A tryptophan set in a loop is the most distinctive residue of this site on a DUF3887 domain-containing protein from Cytophagales. Most of the site is helical, mixing nonpolar side chains with lysines and acidic residues. The binder is a nanobody, numbered sequentially along its chain. Every structure and outcome here is a model's prediction, unverified by experiment.

Target: MKTILFSGILWLLAATCFGQSSDMELTNKLKEKIALACKLTDKDQIQRMQELHQTLFKKIDKTLEGPASYELVFQKPDSTLSKDLFEFIQFERLCCPWLRFQLTFSPGDGPVLLRMGDSVETKEMVYLVMELDKLPNKH

Starting nanobody: QVQLVESGGGLVQAGDSLRLSCAASGRTSFGIVSGWFRQAPGKERERVASIFAVSGSTDYADSVKGRFTISRDNAKRTLYLQMNTLKPEDTAVYYCAAFDARRGTYWGQGTQVTVSS

A model of the two together, with the target as the first chain:
């Protein structure tokens, strides 16, 4: 089973896809720009982010696409979800300072929602760097 | 490609200016990053300038810094290249290109720029 990368910093660390050199030049310049903005360079923090990615990915029930954002749905939140989400957001903001995050806690044991993005441009960036094409069903 | 269309090329004298336009037709956009490339006779295609959607920041090849300016008008769905102080070495076919996470990189058909000495 291929590990799905779910983070701006993890996307920067992933192997690049090779194509024609001209086709790659725009994506290489994009990666360079994101890397220059990213302040998450500590190896222990990166390892913790990888652990959070694995934990949080398993808990996502679906992804909702809006006009300017994506929203992750955690249908049955467990006792560690809120702490893990806050820690994930703290790390991700070091690498993606251009990204708006919004958490919504439903009453009781209801769903937790994580919204990412606030424009067409940041929404497209979220899709790319969070590898949302590799997540199950978006509704 | 039919979805990106360059215009504004032509024959000019050294020292002249030209503005290239790239129109995104239909549902086509300029993606997360877009730019201008050029290919001179007998040479490989090279990147001239790029612009990032999120920040609006730009990046230029060393050979055109200070002379060329890339800009993007989202309302008109148009990408521009302002080329000042043109040199014979700038003679090439100029292509616009864009990258979108879902489609990958997509290209226009090109417009000829010829700078006579």
């Amino acid at each position: 089973m291929k590990t799905i990368l779910f983070s701006g910093i993890l996307w920067l660390l992933a192997a690049t896809c090779f194509g024609q050199s001209s086709d790659m030049e725009l994506t290489n310049k994009l990666k360079e720009k994101i890397a220059l903005a990213c302040k998450l360079t500590d190896k222990d923090q990166i390892q913790r982010m990888q652990e959070l990615h694995q934990t949080l990915f398993k808990k996502i029930d679906k992804t909702l696409e809006g006009p300017a954002s994506y929203e992750l749905v955690f249908q049955k939140p467990d006792s560690t979800l809120s702490k893990d989400l806050f820690e994930f957001i703290q790390f991700e903001r070091l690498c993606c300072p251009w990204l708006r995050f919004q958490l919504t806690f439903s009453p009781g044991d209801g769903p937790v929602l994580l919204r990412m993005g606030d424009s067409v441009e940041t929404k497209e960036m979220v899709y790319l760097v969070m590898e949302l094409d590799k997540l199950p069903n978006k509704h | 490609q039919v979805q990106l269309v360059e215009s504004g090329g032509g024959l000019v004298q050294a020292g002249d200016s030209l503005r290239l336009s790239c129109a995104a037709s239909g549902r086509t956009s300029f993606g997360i990053v877009s730019g201008w490339f050029r290919q001179a006779p007998g040479k490989e295609r090279e990147r001239v300038a790029s612009i990032f959607a999120v920040s609006g920041s730009t990046d230029y090849a060393d050979s055109v810094k200070g002379r060329f300016t890339i800009s993007r008008d989202n309302a008109k769905r148009t990408l521009y290249l302002q080329m000042n102080t043109l040199k014979p070495e700038d003679t090439a076919v100029y292509y616009c290109a864009a990258f979108d996470a879902r489609r990958g990189t997509y290209w226009g058909q090109g417009t000829q720029v010829t700078v006579s000495s």

Each variant alters the nanobody and is compared with the baseline, the best design so far.

What happens with Phe52 to His, in CDR2, where the phenyl ring rests against the target's Lys29, Leu30 and Lys33? The variant scores far below the baseline and has no dependable pose. A smaller, more polar ring probably covers the leucine and the lysines' carbon stems less well.

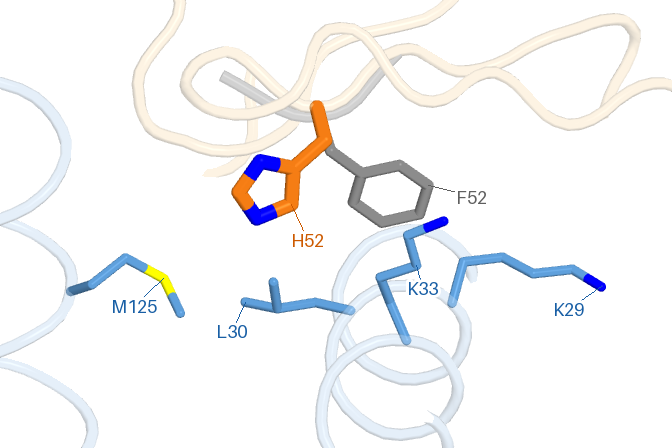
Phe52 to His, overlaid on the baseline pose near Lys29, Leu30 and Lys33, with the old side chain gray, the new one orange and target residues blue. These views use one predicted model apiece and draw its polar contacts as dashes; the text counts only contacts that most of the models share.

How does Ser57 to Gly fare, at a CDR2 position that only grazes the target's Lys33? It scores below the baseline, with its placement uncertain. So faint a contact explains little, though glycine may loosen the loop.

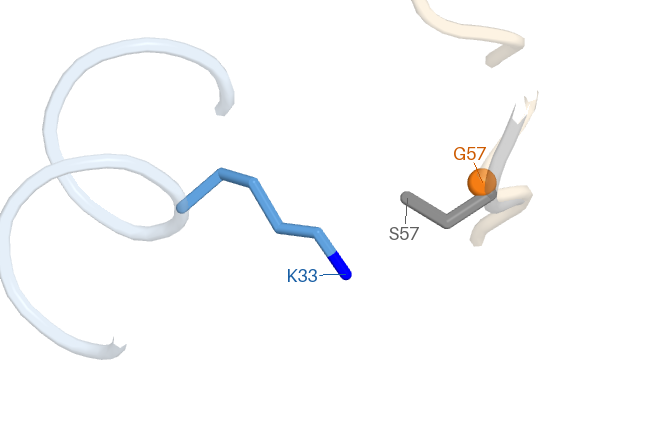
Ser57 to Gly, overlaid on the baseline pose beside target Lys33.

What of Ala101 to Phe, in CDR3, where a methyl group meets the target's Tyr127 and Leu128? The result falls far below the baseline. No reliable complex emerges, perhaps because the ring needs more room than this spot offers.

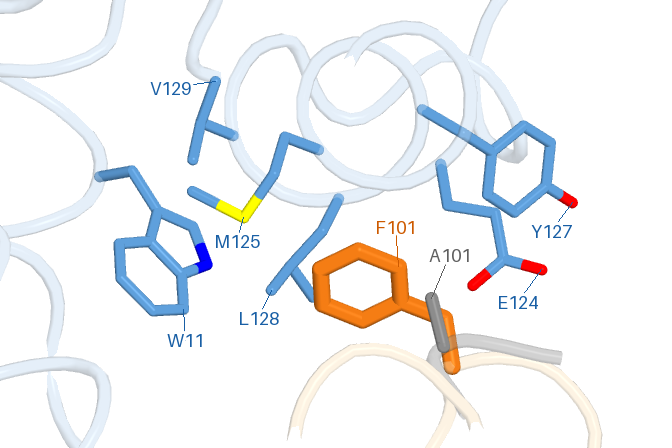
Ala101 to Phe, overlaid on the baseline pose near target Glu124, Tyr127 and Leu128.

How does Phe52 to Tyr do against the target's Lys29, Leu30 and Lys33? It scores far below the baseline, without a settled pose. Both histidine and tyrosine add polarity, which suggests that this patch prefers a wholly nonpolar ring.

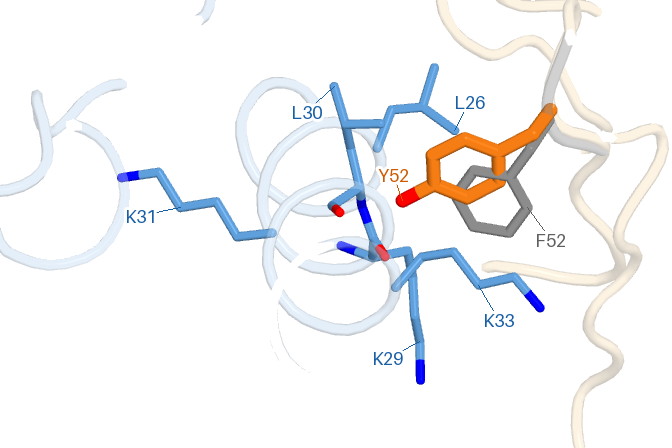
Phe52 to Tyr, overlaid on the baseline pose near target Lys29, Leu30 and Lys33.

What follows from Ala97 to Gly, at the base of CDR3, where alanine just brushes the target's Leu26? This variant lands far below the baseline and cannot be placed reliably. The contact hardly accounts for that, but the methyl may help support the loop.

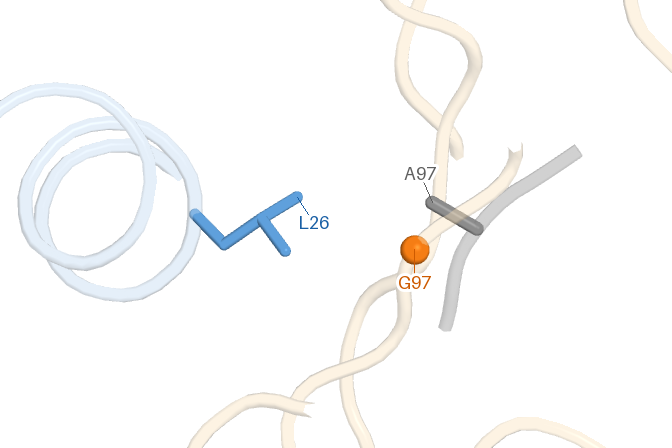
Ala97 to Gly beside target Leu26.

What does Thr105 to Ser do in CDR3, where threonine leans on the target's Asp23 and hydrogen bonds to its backbone? It scores far below the baseline, and the pose becomes doubtful. Serine keeps the hydroxyl, so threonine's branch may be what holds that group in position.

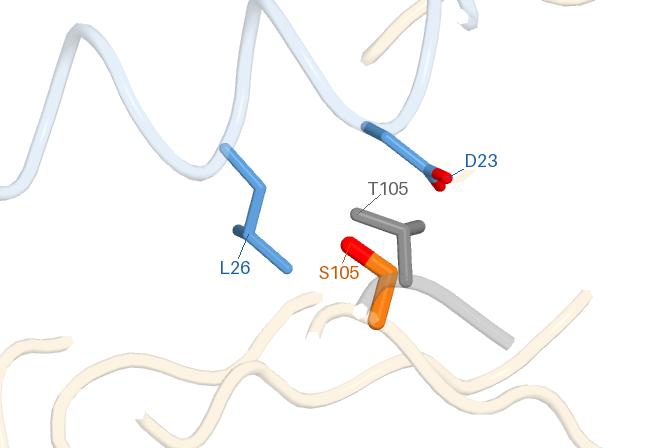
Thr105 to Ser near target Asp23 and Leu26.

How does Ile32 to Gly turn out in CDR1, where isoleucine nestles among the target's Leu30, Glu124, Met125 and Leu128? The score drops far below the baseline, with no trustworthy pose. Glycine probably leaves a gap and makes the loop more flexible.

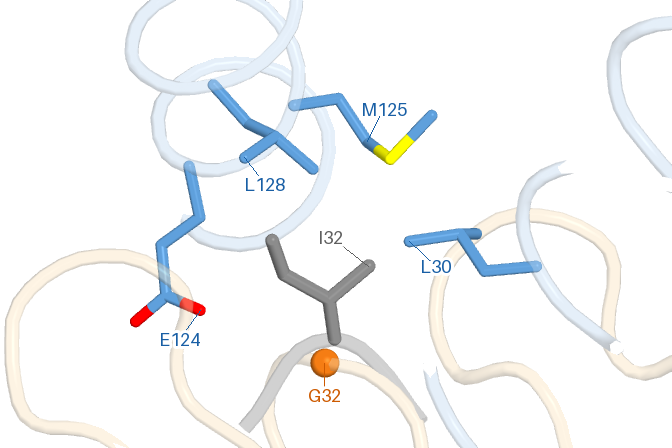
Ile32 to Gly, overlaid on the baseline pose among target Leu30, Glu124, Met125 and Leu128.

And Ile32 to Phe, among those same target residues? It too scores far below the baseline and lacks a clear placement. Nonpolar character alone seems insufficient, as a broad ring may not fit the space.

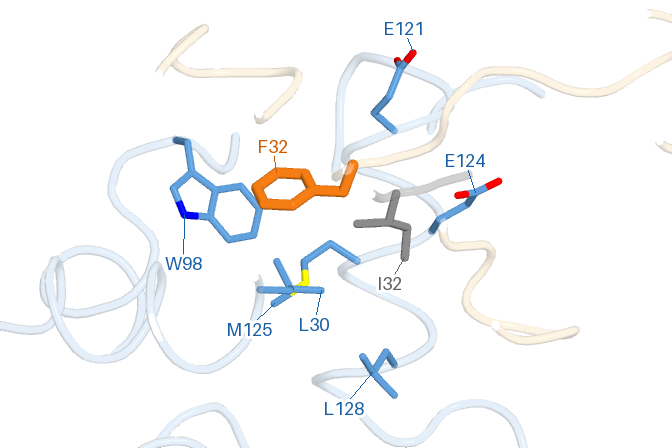
Ile32 to Phe among target Leu30, Glu124, Met125 and Leu128.

Where does Ile32 to Thr stand in that mostly nonpolar cluster? It scores far below the baseline, again without a credible pose. Threonine keeps the branching, but its shorter, polar side chain probably packs less well.

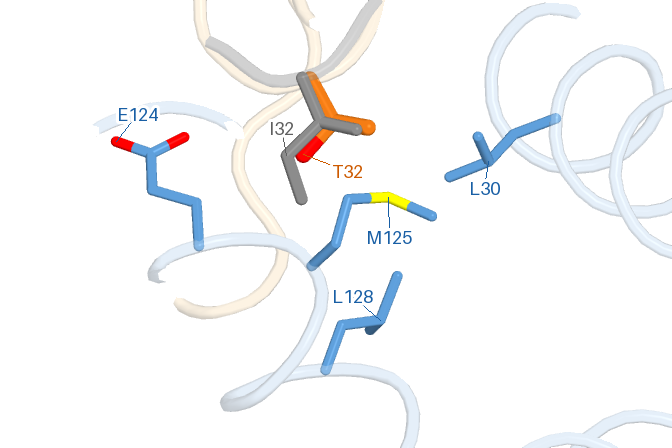
Ile32 to Thr, overlaid on the baseline pose among target Leu30, Glu124, Met125 and Leu128.

What comes of Asp100 to Gln, in CDR3, where aspartate lies near the target's likewise negative Glu124? The variant scores above the baseline and replaces it. Glutamine rests against Glu124, although the nanobody's Thr105 loses its packing on Asp23. Relief of charge repulsion is the likely benefit.

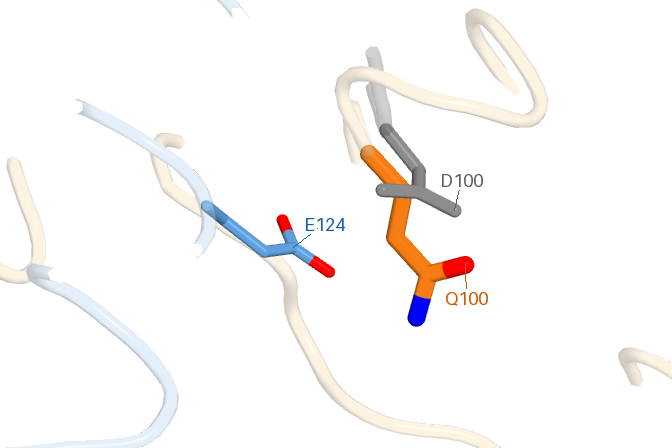
Asp100 to Gln beside target Glu124.

How does Arg102 to Tyr fare in CDR3, where arginine forms a salt bridge with the target's Glu65, hydrogen bonds to Tyr70 and lies against Tyr127? It scores far below the baseline, and no convincing pose remains. Tyrosine cannot supply the charge pairing, which may anchor this loop.

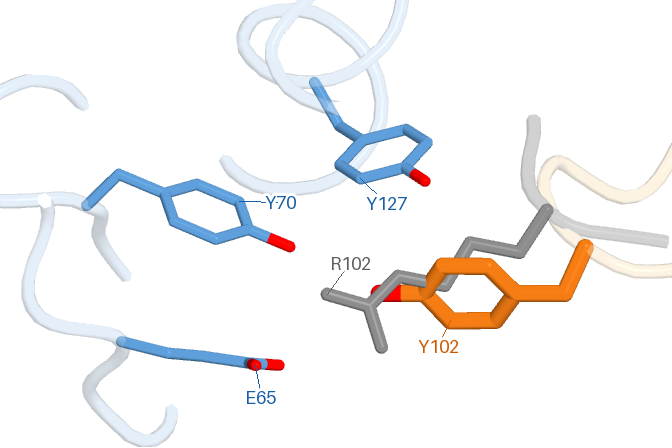
Arg102 to Tyr, overlaid on the baseline pose near target Glu65, Tyr70 and Tyr127.

What about Ser55 to Phe, in CDR2, where serine makes no lasting contact with the target? This one scores far above the baseline and is carried forward alongside Gln100. The ring reaches the target's Lys33, Ile34, Trp98 and Met125, while the nanobody's Val33 gains contact with Leu30 and its Val54 with Met125. Covering this largely nonpolar patch apparently outweighs losses elsewhere, including the salt bridge from the nanobody's Arg72 to Glu121.

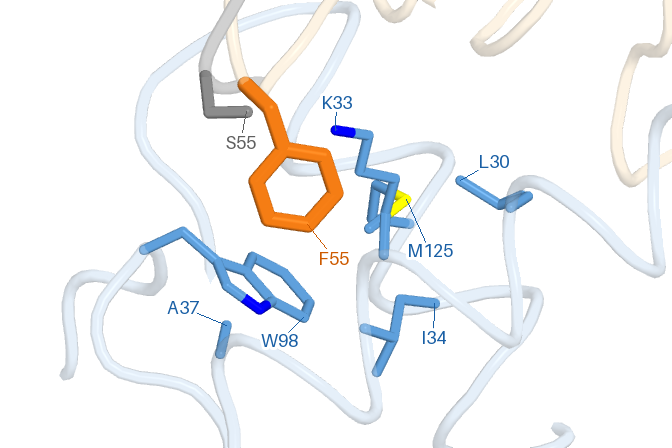
Ser55 to Phe among target Lys33, Ile34, Trp98 and Met125.

What happens when Ile32 to Pro accompanies Ala53 to Pro? Isoleucine now touches the target's Leu30, Glu121, Glu124 and Met125, and the CDR2 alanine touches Glu121. The pair scores above the baseline, and both prolines are kept. Pro32 retains those partners, while Pro53 only skims Glu121. The nanobody's Arg72 regains its salt bridge, and its Asp59 switches from the target's Lys29 to Lys33. Prolines may stiffen the loops in a suitable shape, but neither can be credited alone.

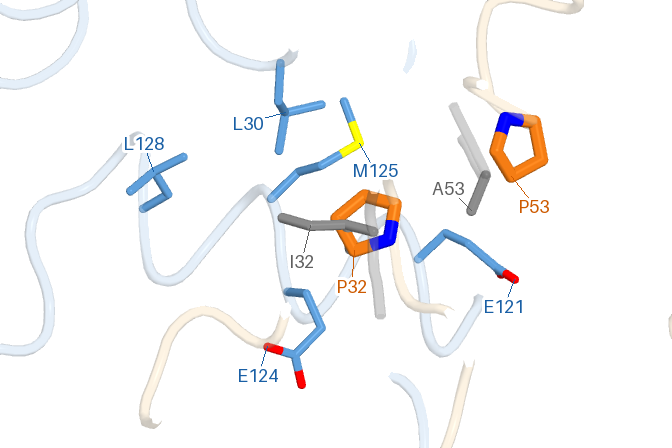
Ile32 to Pro and Ala53 to Pro near target Leu30, Glu121, Glu124 and Met125.

How does Phe55 to Tyr do, with the existing ring against the target's Lys33, Ile34, Ala37, Trp98 and Met125? It scores below the baseline. Tyrosine keeps these contacts and adds a hydrogen bond to Trp98, but the nanobody's Val54 loses Met125. The new bond may not repay the cost of taking a hydroxyl out of water.

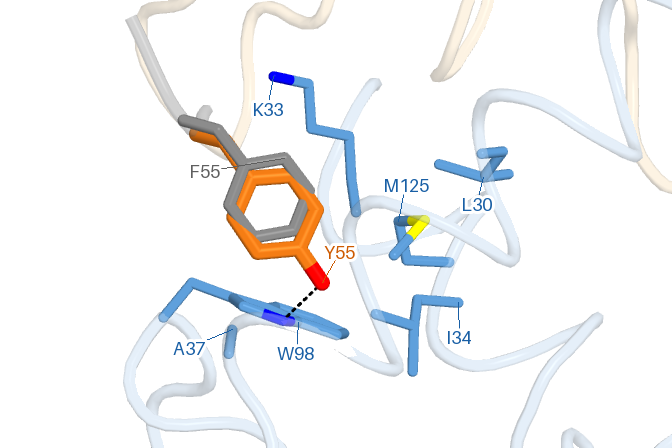
Phe55 to Tyr among target Lys33, Ile34, Ala37, Trp98 and Met125.

What of Phe99 to Tyr, in CDR3, where the ring meets the target's Thr27, Leu30 and Leu128? The variant scores about level with the baseline, so phenylalanine stays. Tyrosine holds Thr27 and Leu30 but no longer packs against Leu128. This position appears to have room for a hydroxyl without gaining from it.

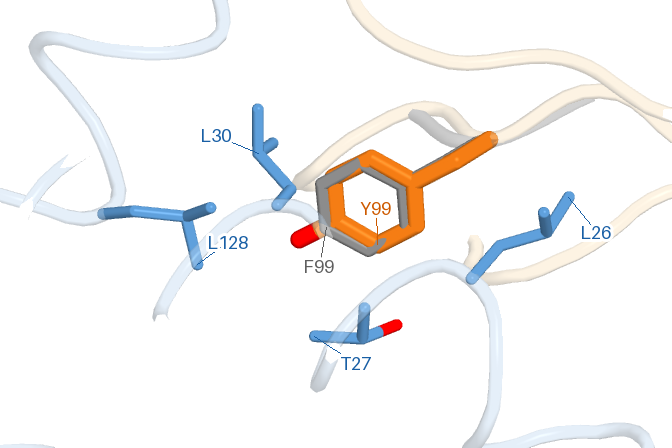
Phe99 to Tyr near target Thr27, Leu30 and Leu128.

How do Pro32 to Tyr and Ala97 to Arg fare together, with proline against the target's Leu30, Glu121, Glu124 and Met125, and alanine grazing Leu26? They score far below the baseline. Tyr32 contacts Leu30, Met125 and Leu128, and Arg97 forms a salt bridge with Asp23. However, the nanobody shifts, and its framework Phe37 loses the target's Glu25 and Leu26. Either larger side chain, or both, could be displacing it.

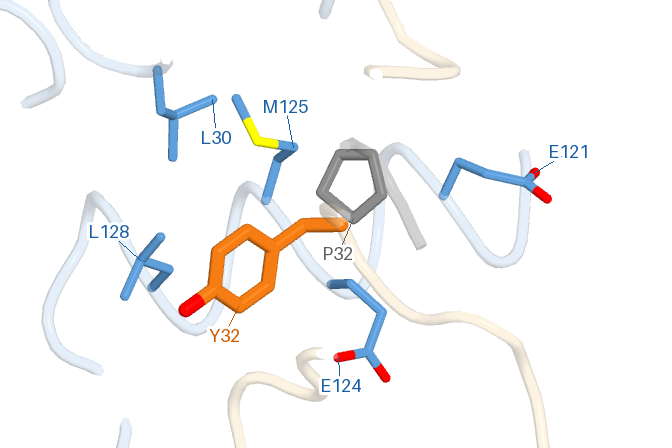
Pro32 to Tyr among target Leu30, Glu121, Glu124, Met125 and Leu128.

What does Phe55 to Thr do at the patch around the target's Ile34, Trp98 and Met125? It scores below the baseline. Like the original serine, threonine makes no persistent contact, probably because it is too short to reach.

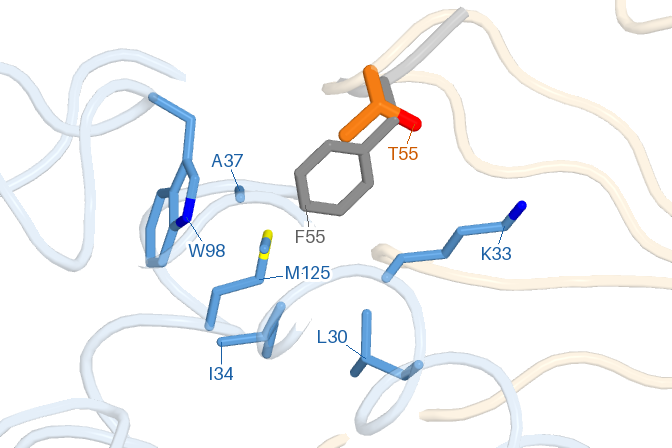
Phe55 to Thr near target Lys33, Ile34, Ala37, Trp98 and Met125.

What follows from Pro32 to Asn with Arg102 to Ile, where proline sits in the cluster around the target's Leu30, and arginine pairs with Glu65 and lies against Tyr127? The combination scores below the baseline. Asn32 keeps Leu30, Glu124 and Met125 and hydrogen bonds to the Glu124 backbone, while Ile102 retains only Tyr127. The missing salt bridge is a plausible cause, but the substitutions' effects cannot be separated.

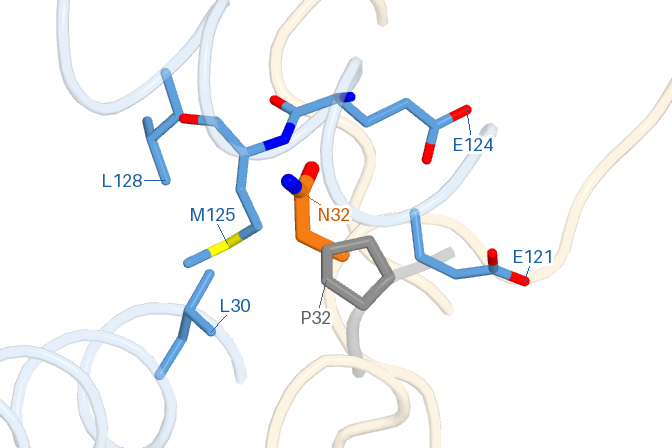
Pro32 to Asn among target Leu30, Glu121, Glu124 and Met125.

The best design overall carries Pro32, Pro53, Phe55 and Gln100. It scores far above the starting nanobody, and its interface is predicted with confidence.

Final nanobody: QVQLVESGGGLVQAGDSLRLSCAASGRTSFGPVSGWFRQAPGKERERVASIFPVFGSTDYADSVKGRFTISRDNAKRTLYLQMNTLKPEDTAVYYCAAFQARRGTYWGQGTQVTVSS

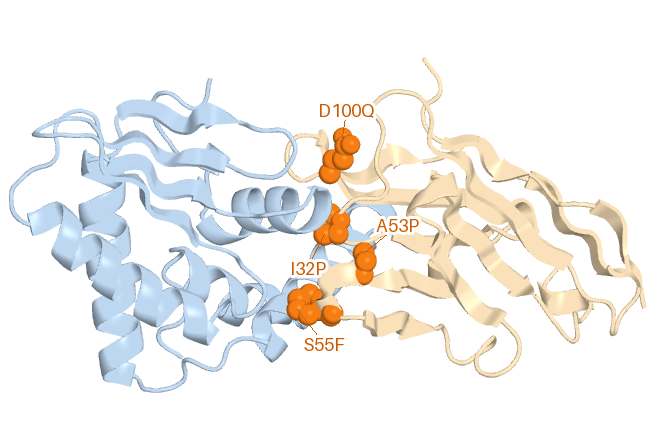
The final complex, with the target pale blue, the nanobody pale orange and side chains that differ from the start as orange spheres.

The predictions favor a binder that covers this target's nonpolar surface with well-fitted side chains. Phenylalanine suits binder position 52, over the target's Leu30 and neighboring lysines, and position 55, reaching Ile34, Trp98 and Met125 beside the binder's Val54. Position 99 accepts phenylalanine or tyrosine. Position 32 does best with a compact nonpolar residue, either isoleucine or proline, the latter tested only together with Pro53.

Around that core, the predictions favor binder Arg102 opposite the target's Glu65, a neutral residue at 100 near Glu124, small alanines at 97 and 101, and Thr105 at the Asp23 backbone. The framework's Phe37 and Trp107 also meet the helix bearing the target's Ser22, though neither is varied. The changes to avoid are polar rings at binder positions 52 and 55, short polar side chains at 55, bulky rings at 32 and 101, and glycine at 32, 57 or 97. A new hydrogen bond or salt bridge is not enough to improve the prediction when the surrounding fit suffers.